# Antibody variants against a Lachnospiraceae nucleotidyl transferase domain

The target is a polymerase nucleotidyl transferase domain-containing protein from Lachnospiraceae.

Target sequence: MDKKLVLRRFADDVINLLGTSLVKIILYGSYARGDFHENSDMDVMILTSLDDDGIRKIENSVYDIASDYELSENVHISVSIKNIDHFNYWLGALPYYDNVEKEGIVLVG

Starting antibody Fv, numbered sequentially along each chain: VH: QVQLQQSGAELVRPGTSVKISCKASGYSFSNVIIGWVKQRPGHGLEWIGDIELGSGYTNYNEKFKGKATLTADTSSSTAYMQLSSLTSEDSAVYFCATVKPSNTYWGQGTTLTVSS VL: DIQMTQSSSSFSVSLGDRTTITCKASEDIRNRVAWFQQKPGNAPRLLISGASTLATGVPSRFSGSGSGKDYTLSITSLQTEDVATYYCQQNYKFPFTFGGGTKLEIK

All structures here are computed rather than measured, as is every verdict on whether a swap strengthens, weakens or maintains binding.

## 1. Heavy-chain P101E and light-chain R32K

Heavy-chain P101E with light-chain R32K ranks worse than the starting design, which remains the running best. Light-chain R32 lies against target Y89 and hydrogen-bonds to its backbone and side chain. Lysine, lacking arginine's broad, flat guanidinium group, only grazes that tyrosine. Heavy-chain position 101 has no stable contact before or after, and hydrogen bonds rearrange elsewhere. The loosened hold on Y89 is a plausible cause, though the swaps are not separated.

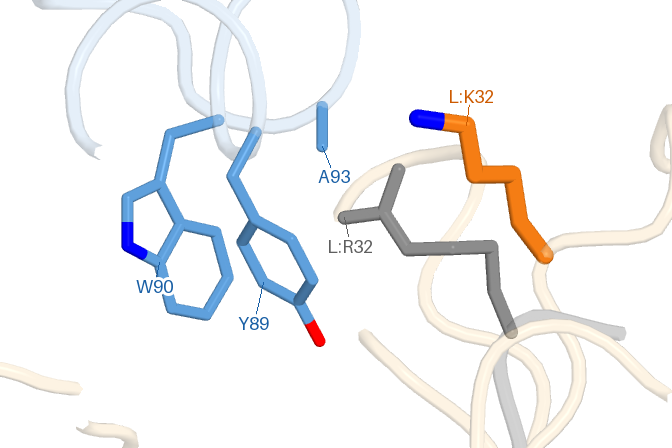
Light-chain R32K beside target Y89, W90 and A93, with the old side chain gray, the new one orange and target residues blue. The close-ups each come from a single predicted structure, whose polar contacts are dashed; the text counts only contacts that most of the models share.

## 2. Heavy-chain Y57R and light-chain F94W

Combining heavy-chain Y57R and light-chain F94W gives a far worse ranking, and neither is kept. In CDR-H2, arginine still meets target Y96, reaches Y28 and forms a salt bridge with D43, but loses tyrosine's hydrogen bond to N99. In CDR-L3, tryptophan stays against target P95 without the backbone hydrogen bond to A93. Either swap could be responsible, and a new salt bridge evidently guarantees no gain.

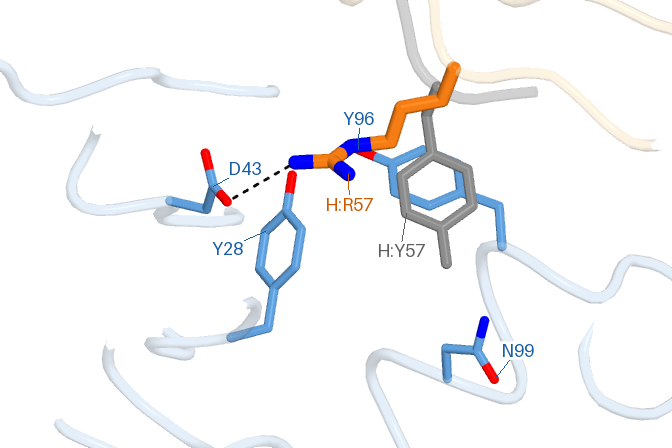
Heavy-chain Y57R with target Y28, D43, Y96 and N99.

## 3. Heavy-chain V32S

The CDR-H1 swap heavy-chain V32S ranks better and becomes the running best. Valine has no stable target contact, and serine merely brushes target K82. Its neighbors change more: heavy-chain N31 gains hydrogen bonds to target E59 and Y63, and heavy-chain I33 settles against target Y97, although heavy-chain E52 loses its bond to target Y96. The benefit is probably indirect, with serine helping the loop present its other side chains.

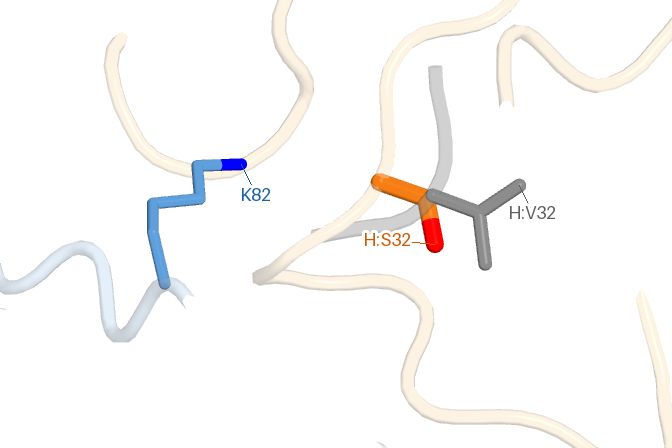
Heavy-chain V32S near target K82.

## 4. Light-chain F96Y

With light-chain F96Y, the design ranks worse, and the swap is dropped. This CDR-L3 phenylalanine rests on a nonpolar patch of target W90, A93 and L94. Tyrosine hydrogen-bonds to the A93 backbone but gives up L94, while light-chain F94 loses its own backbone bond to A93. The added hydroxyl appears to disturb a close hydrophobic fit merely to exchange one hydrogen bond for another.

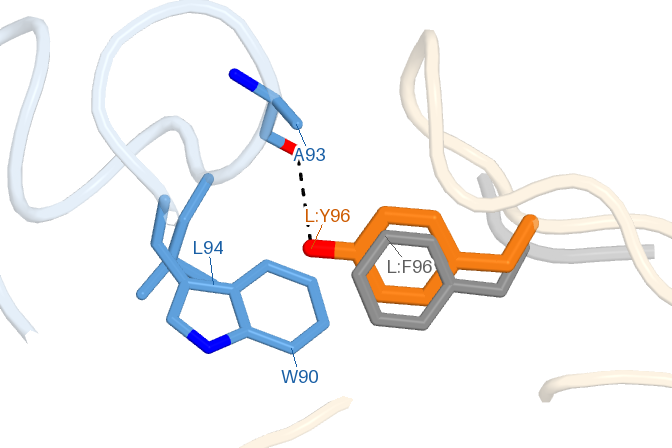
Light-chain F96Y with target W90, A93 and L94.

## 5. Heavy-chain V99I and P101Q

Heavy-chain V99I and P101Q, both in CDR-H3, together rank better and are carried forward. In the preceding running best, valine touches target W90, and proline has come to lie against target H86, Y89 and W90. The larger isoleucine spans W90 and L94, while glutamine retains only Y89. Fuller coverage of the hydrophobic patch may outweigh the lost contacts, but neither swap can take the credit alone.

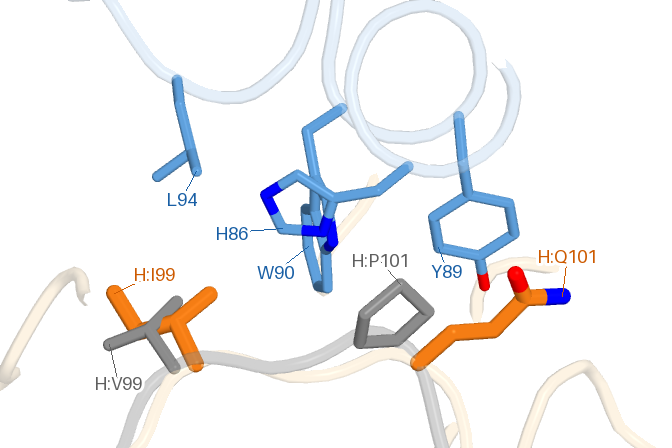
Heavy-chain V99I and P101Q with target H86, Y89, W90 and L94.

## 6. Heavy-chain S32A

Heavy-chain S32A ranks far worse, so serine stays. The variant cannot be placed reliably on the target, and serine's glancing contact with target K82 does not explain so large a fall. Since both valine and alanine fare worse here, small size alone seems insufficient. The hydroxyl may support the shape of CDR-H1.

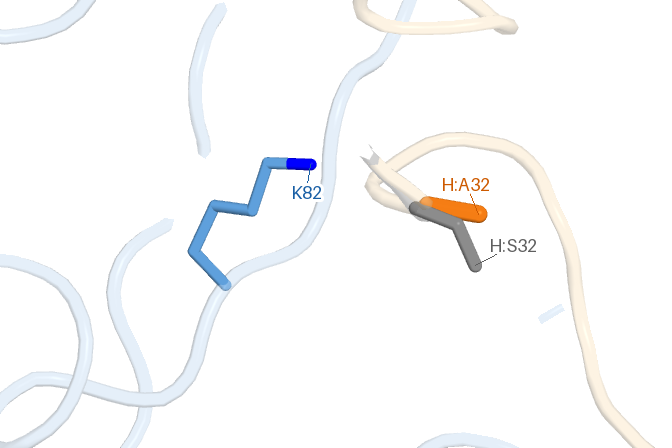
Heavy-chain S32A near target K82, with the variant laid onto the earlier design's pose.

## 7. Heavy-chain Y57E and I99T

A variant carrying heavy-chain Y57E and I99T ranks far worse and is set aside. No dependable pose emerges, so only the old contacts offer guidance: tyrosine against target Y96 and N99, and isoleucine against target W90 and L94. Both replacements are smaller and more polar. They plausibly remove packing surface and make burial more costly, in unknown shares.

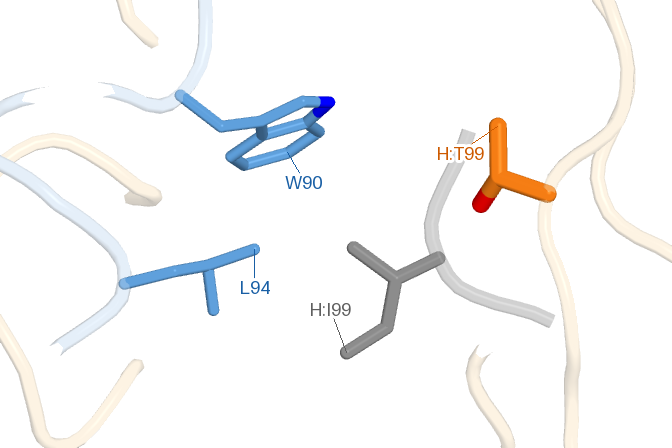
Heavy-chain I99T with target W90 and L94, with the variant superimposed on the earlier design's pose.

## 8. Light-chain R32L

On its own, light-chain R32L ranks far worse, leaving the running best unchanged. The CDR-L1 arginine lies along target Y89 and hydrogen-bonds to its backbone, whereas the leucine variant has no trustworthy placement. Leucine offers nonpolar surface, but its side chain cannot donate a hydrogen bond. Together with the lysine variant, this suggests that the site favors arginine's combination of reach, flatness and donor groups.

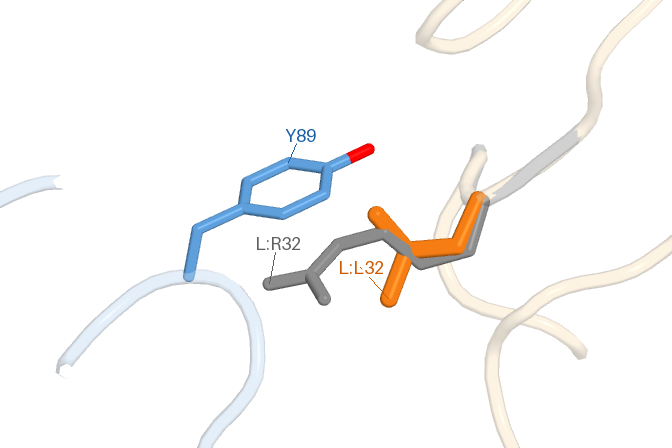
Light-chain R32L beside target Y89, with the variant laid onto the earlier design's pose.

## 9. Light-chain N91M and F94W

Light-chain N91M and F94W leave the ranking about the same and are not adopted. Methionine takes over asparagine's contact with target W90. Tryptophan preserves both the packing against target P95 and the backbone bond to A93, so these CDR-L3 positions do much the same work as before. Tolerance of F94W here casts suspicion on heavy-chain Y57R in variant 2, although the surrounding sequence differs.

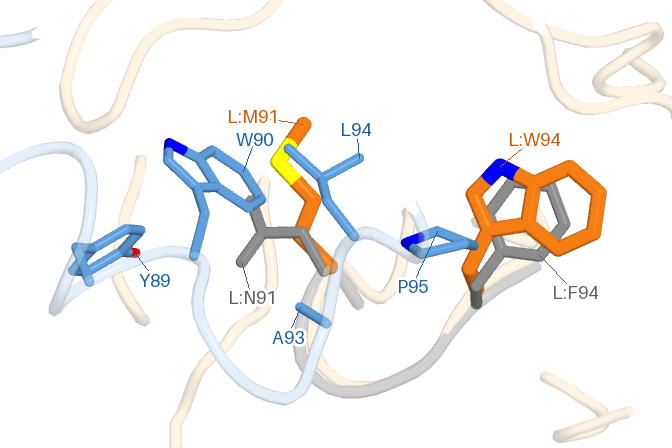
Light-chain N91M and F94W with target Y89, W90, A93, L94 and P95.

## 10. Heavy-chain N31E and light-chain R32D

Pairing heavy-chain N31E with light-chain R32D ranks far worse, and both are discarded. The complex can no longer be modelled with confidence. In the running best, heavy-chain N31 hydrogen-bonds to target E59, Y63 and the I81 backbone. Glutamate lacks its amide donor and could be repelled by E59. Aspartate, meanwhile, removes the arginine that holds target Y89, and variant 8 suggests that this loss could suffice.

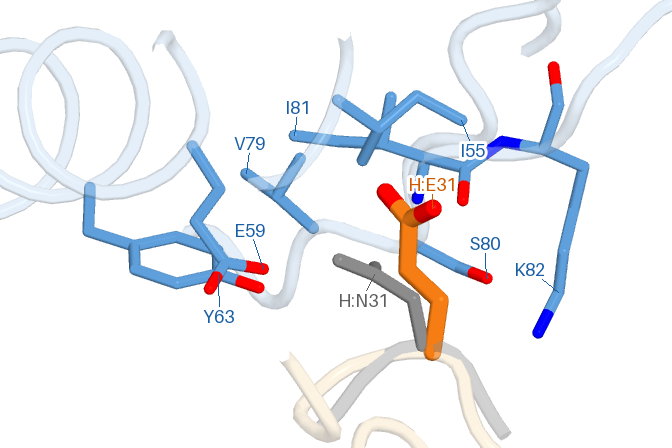
Heavy-chain N31E among target E59, Y63, I81 and K82, with the variant placed on the earlier design's pose.

## 11. Heavy-chain N31V and light-chain Y92N

Heavy-chain N31V with light-chain Y92N ranks far worse and is not retained. Valine loses asparagine's hydrogen bonds and only skims target I55, I81 and K82. Light-chain position 92 has marginal contact with target G92 and A93 either way. The heavy-chain swap is thus the likelier cause, as it removes a polar network without supplying real packing, but it is not tested alone.

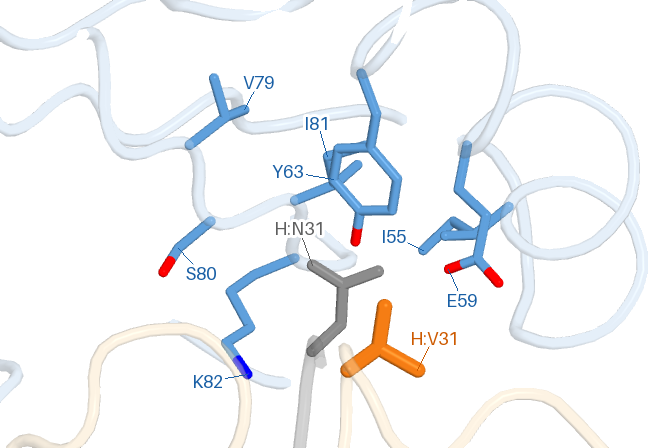
Heavy-chain N31V among target I55, E59, Y63, I81 and K82.

## 12. Heavy-chain N31Q and S55D

The ranking is about level after heavy-chain N31Q and S55D, and the running best stands. The pose shifts, and the longer glutamine leaves asparagine's partners to rest against target D52 and I55. In CDR-H2, aspartate replaces a scarcely engaged serine, hydrogen-bonding to target S80 and Y96 and forming a salt bridge with K82. Gains in one loop may offset losses in the other.

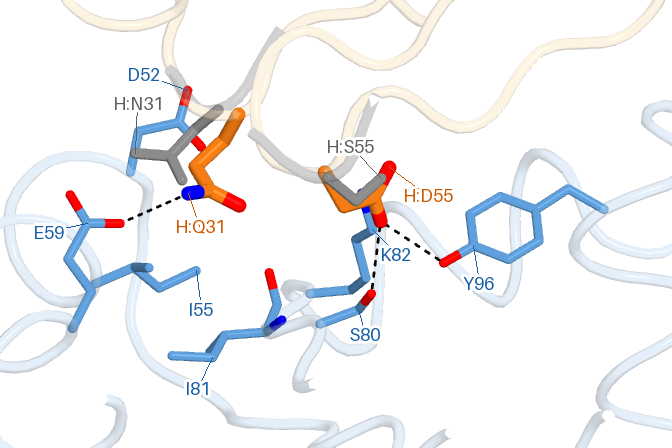
Heavy-chain N31Q and S55D with target D52, I55, S80, K82 and Y96, with the old binder laid onto the new pose.

## 13. Heavy-chain S28F and light-chain R32L

Together, heavy-chain S28F and light-chain R32L rank far worse, and neither goes forward. Serine's hydrogen bond to target E59 disappears, and phenylalanine finds no lasting partner. The antibody adopts a different pose, with leucine against target P95 and Y96 instead of Y89. Because R32L already ranks far worse alone, this says little about S28F except that it offers no rescue.

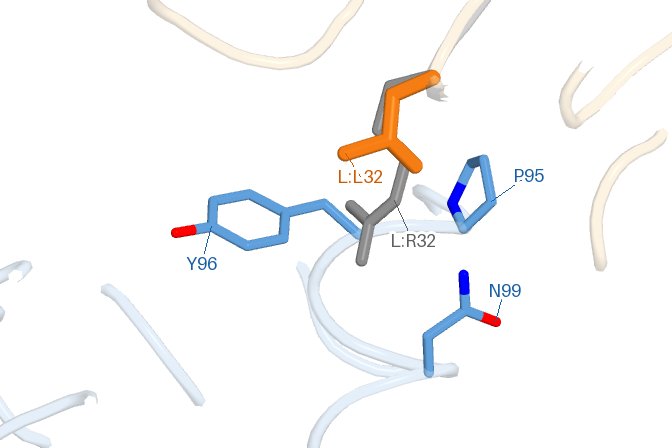
Light-chain R32L with target P95, Y96 and N99, with the old binder superimposed on the new pose.

## 14. Heavy-chain N31F and light-chain F94Y

Heavy-chain N31F plus light-chain F94Y ranks about the same as the running best and does not replace it. Phenylalanine gives up asparagine's side-chain hydrogen bonds but spreads across target E59, Y63, V79, S80 and I81, keeping the backbone bond to K82. The light-chain tyrosine stays on target P95 without the backbone bond to A93. Broad packing may substitute for polar contacts at heavy-chain position 31, though the swaps could also have opposing effects.

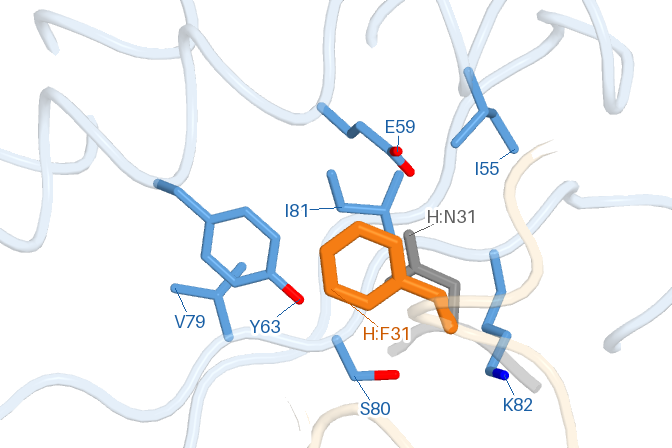
Heavy-chain N31F with target E59, Y63, V79, S80, I81 and K82.

## 15. Heavy-chain S30K

Introducing heavy-chain S30K makes little difference to the ranking, and serine is retained. Lysine lies against target Y63, which serine hardly reaches, but forms no salt bridge. The extra contact may be too modest to repay the cost of restraining a flexible side chain.

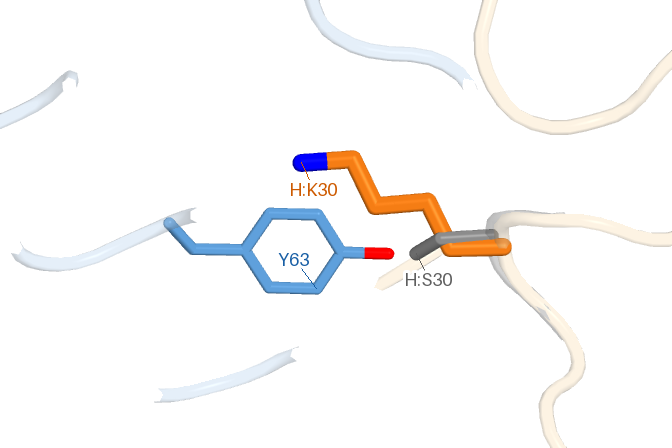
Heavy-chain S30K beside target Y63.

## 16. Heavy-chain I33F and G54S

With heavy-chain I33F and G54S, the variant ranks better and takes over as the running best. Isoleucine touches target Y97, whereas the phenylalanine ring covers L94, Y96 and Y97. In CDR-H2, a glycine that only brushes target S78 becomes a serine that contacts and hydrogen-bonds to S80. Heavy-chain E52 releases its own bond to S80, and heavy-chain S55 settles against target Y96. An aromatic ring suits the hydrophobic cluster and a small hydroxyl suits the polar strand, so either swap or both may contribute.

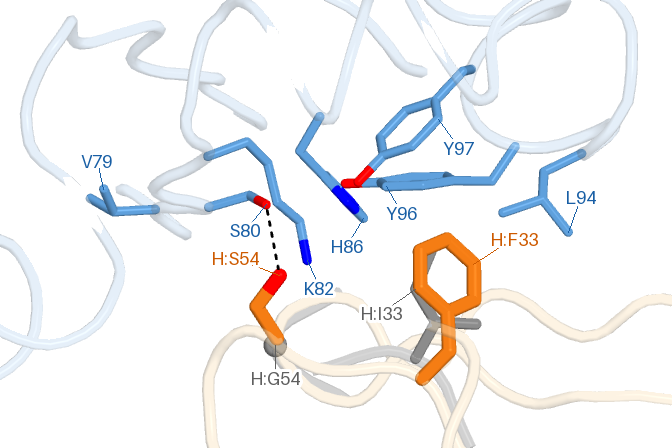
Heavy-chain I33F and G54S with target S80, K82, L94, Y96 and Y97.

## 17. Heavy-chain L53I and light-chain F94Y

Heavy-chain L53I with light-chain F94Y ranks better, and both are kept. Neither leucine nor isoleucine makes stable target contact, but the adjacent heavy-chain E52 regains its hydrogen bond to target Y96. The light-chain tyrosine loses the backbone bond to target A93 while adding L94 to its contact with P95. A subtle adjustment of CDR-H2, wider light-chain packing or both could explain the gain. F94Y also appears in the level-ranking variant 14, so its own contribution remains uncertain.

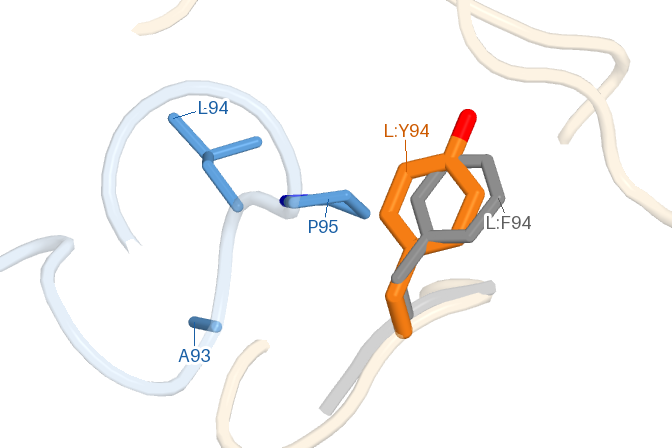
Light-chain F94Y with target A93, L94 and P95.

## What the target wants from a binder

Variant 17 is the overall best, ranking far better than the start, with a confidently predicted interface. It carries heavy-chain V32S, I33F, L53I, G54S, V99I and P101Q, and light-chain F94Y.

Final sequence: VH: QVQLQQSGAELVRPGTSVKISCKASGYSFSNSFIGWVKQRPGHGLEWIGDIEISSGYTNYNEKFKGKATLTADTSSSTAYMQLSSLTSEDSAVYFCATIKQSNTYWGQGTTLTVSS VL: DIQMTQSSSSFSVSLGDRTTITCKASEDIRNRVAWFQQKPGNAPRLLISGASTLATGVPSRFSGSGSGKDYTLSITSLQTEDVATYYCQQNYKYPFTFGGGTKLEIK

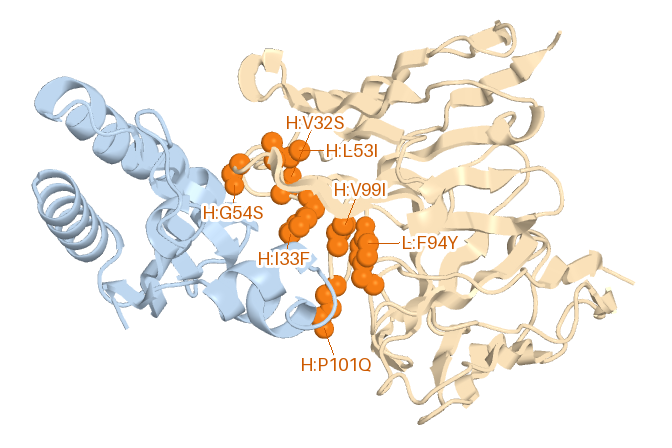
The whole final complex, with the target pale blue, the binder pale orange and side chains that differ from the start as orange spheres.

The predictions favor hydrophobic and aromatic coverage of the target surface from W90 to Y97. Heavy-chain I99 and light-chain F96 cover W90 and L94, heavy-chain F33 spans L94, Y96 and Y97, heavy-chain Y57 lies against Y96, and light-chain Y94 meets L94 and P95. Beside this patch, they favor arginine at light-chain position 32, where it both packs against and hydrogen-bonds to target Y89.

Elsewhere the favored design supplies polar partners. Heavy-chain S28 and N31 hydrogen-bond to target E59, with N31 also engaging Y63 and the I81 backbone, and heavy-chain S54 bonds to target S80. Salt bridges join heavy-chain E52 to target K82 and heavy-chain K100 to target D52, though neither is tested by a swap. Serine is preferred at heavy-chain position 32 despite minimal contact, probably for its effect on the loop.

The predictions argue against replacing light-chain R32 or heavy-chain S32, and against adding a hydroxyl to light-chain F96. On the less certain evidence of paired swaps, they also disfavor charged residues at heavy-chain position 57, threonine at heavy-chain position 99, and removing the hydrogen bonds of heavy-chain N31 without compensating contacts.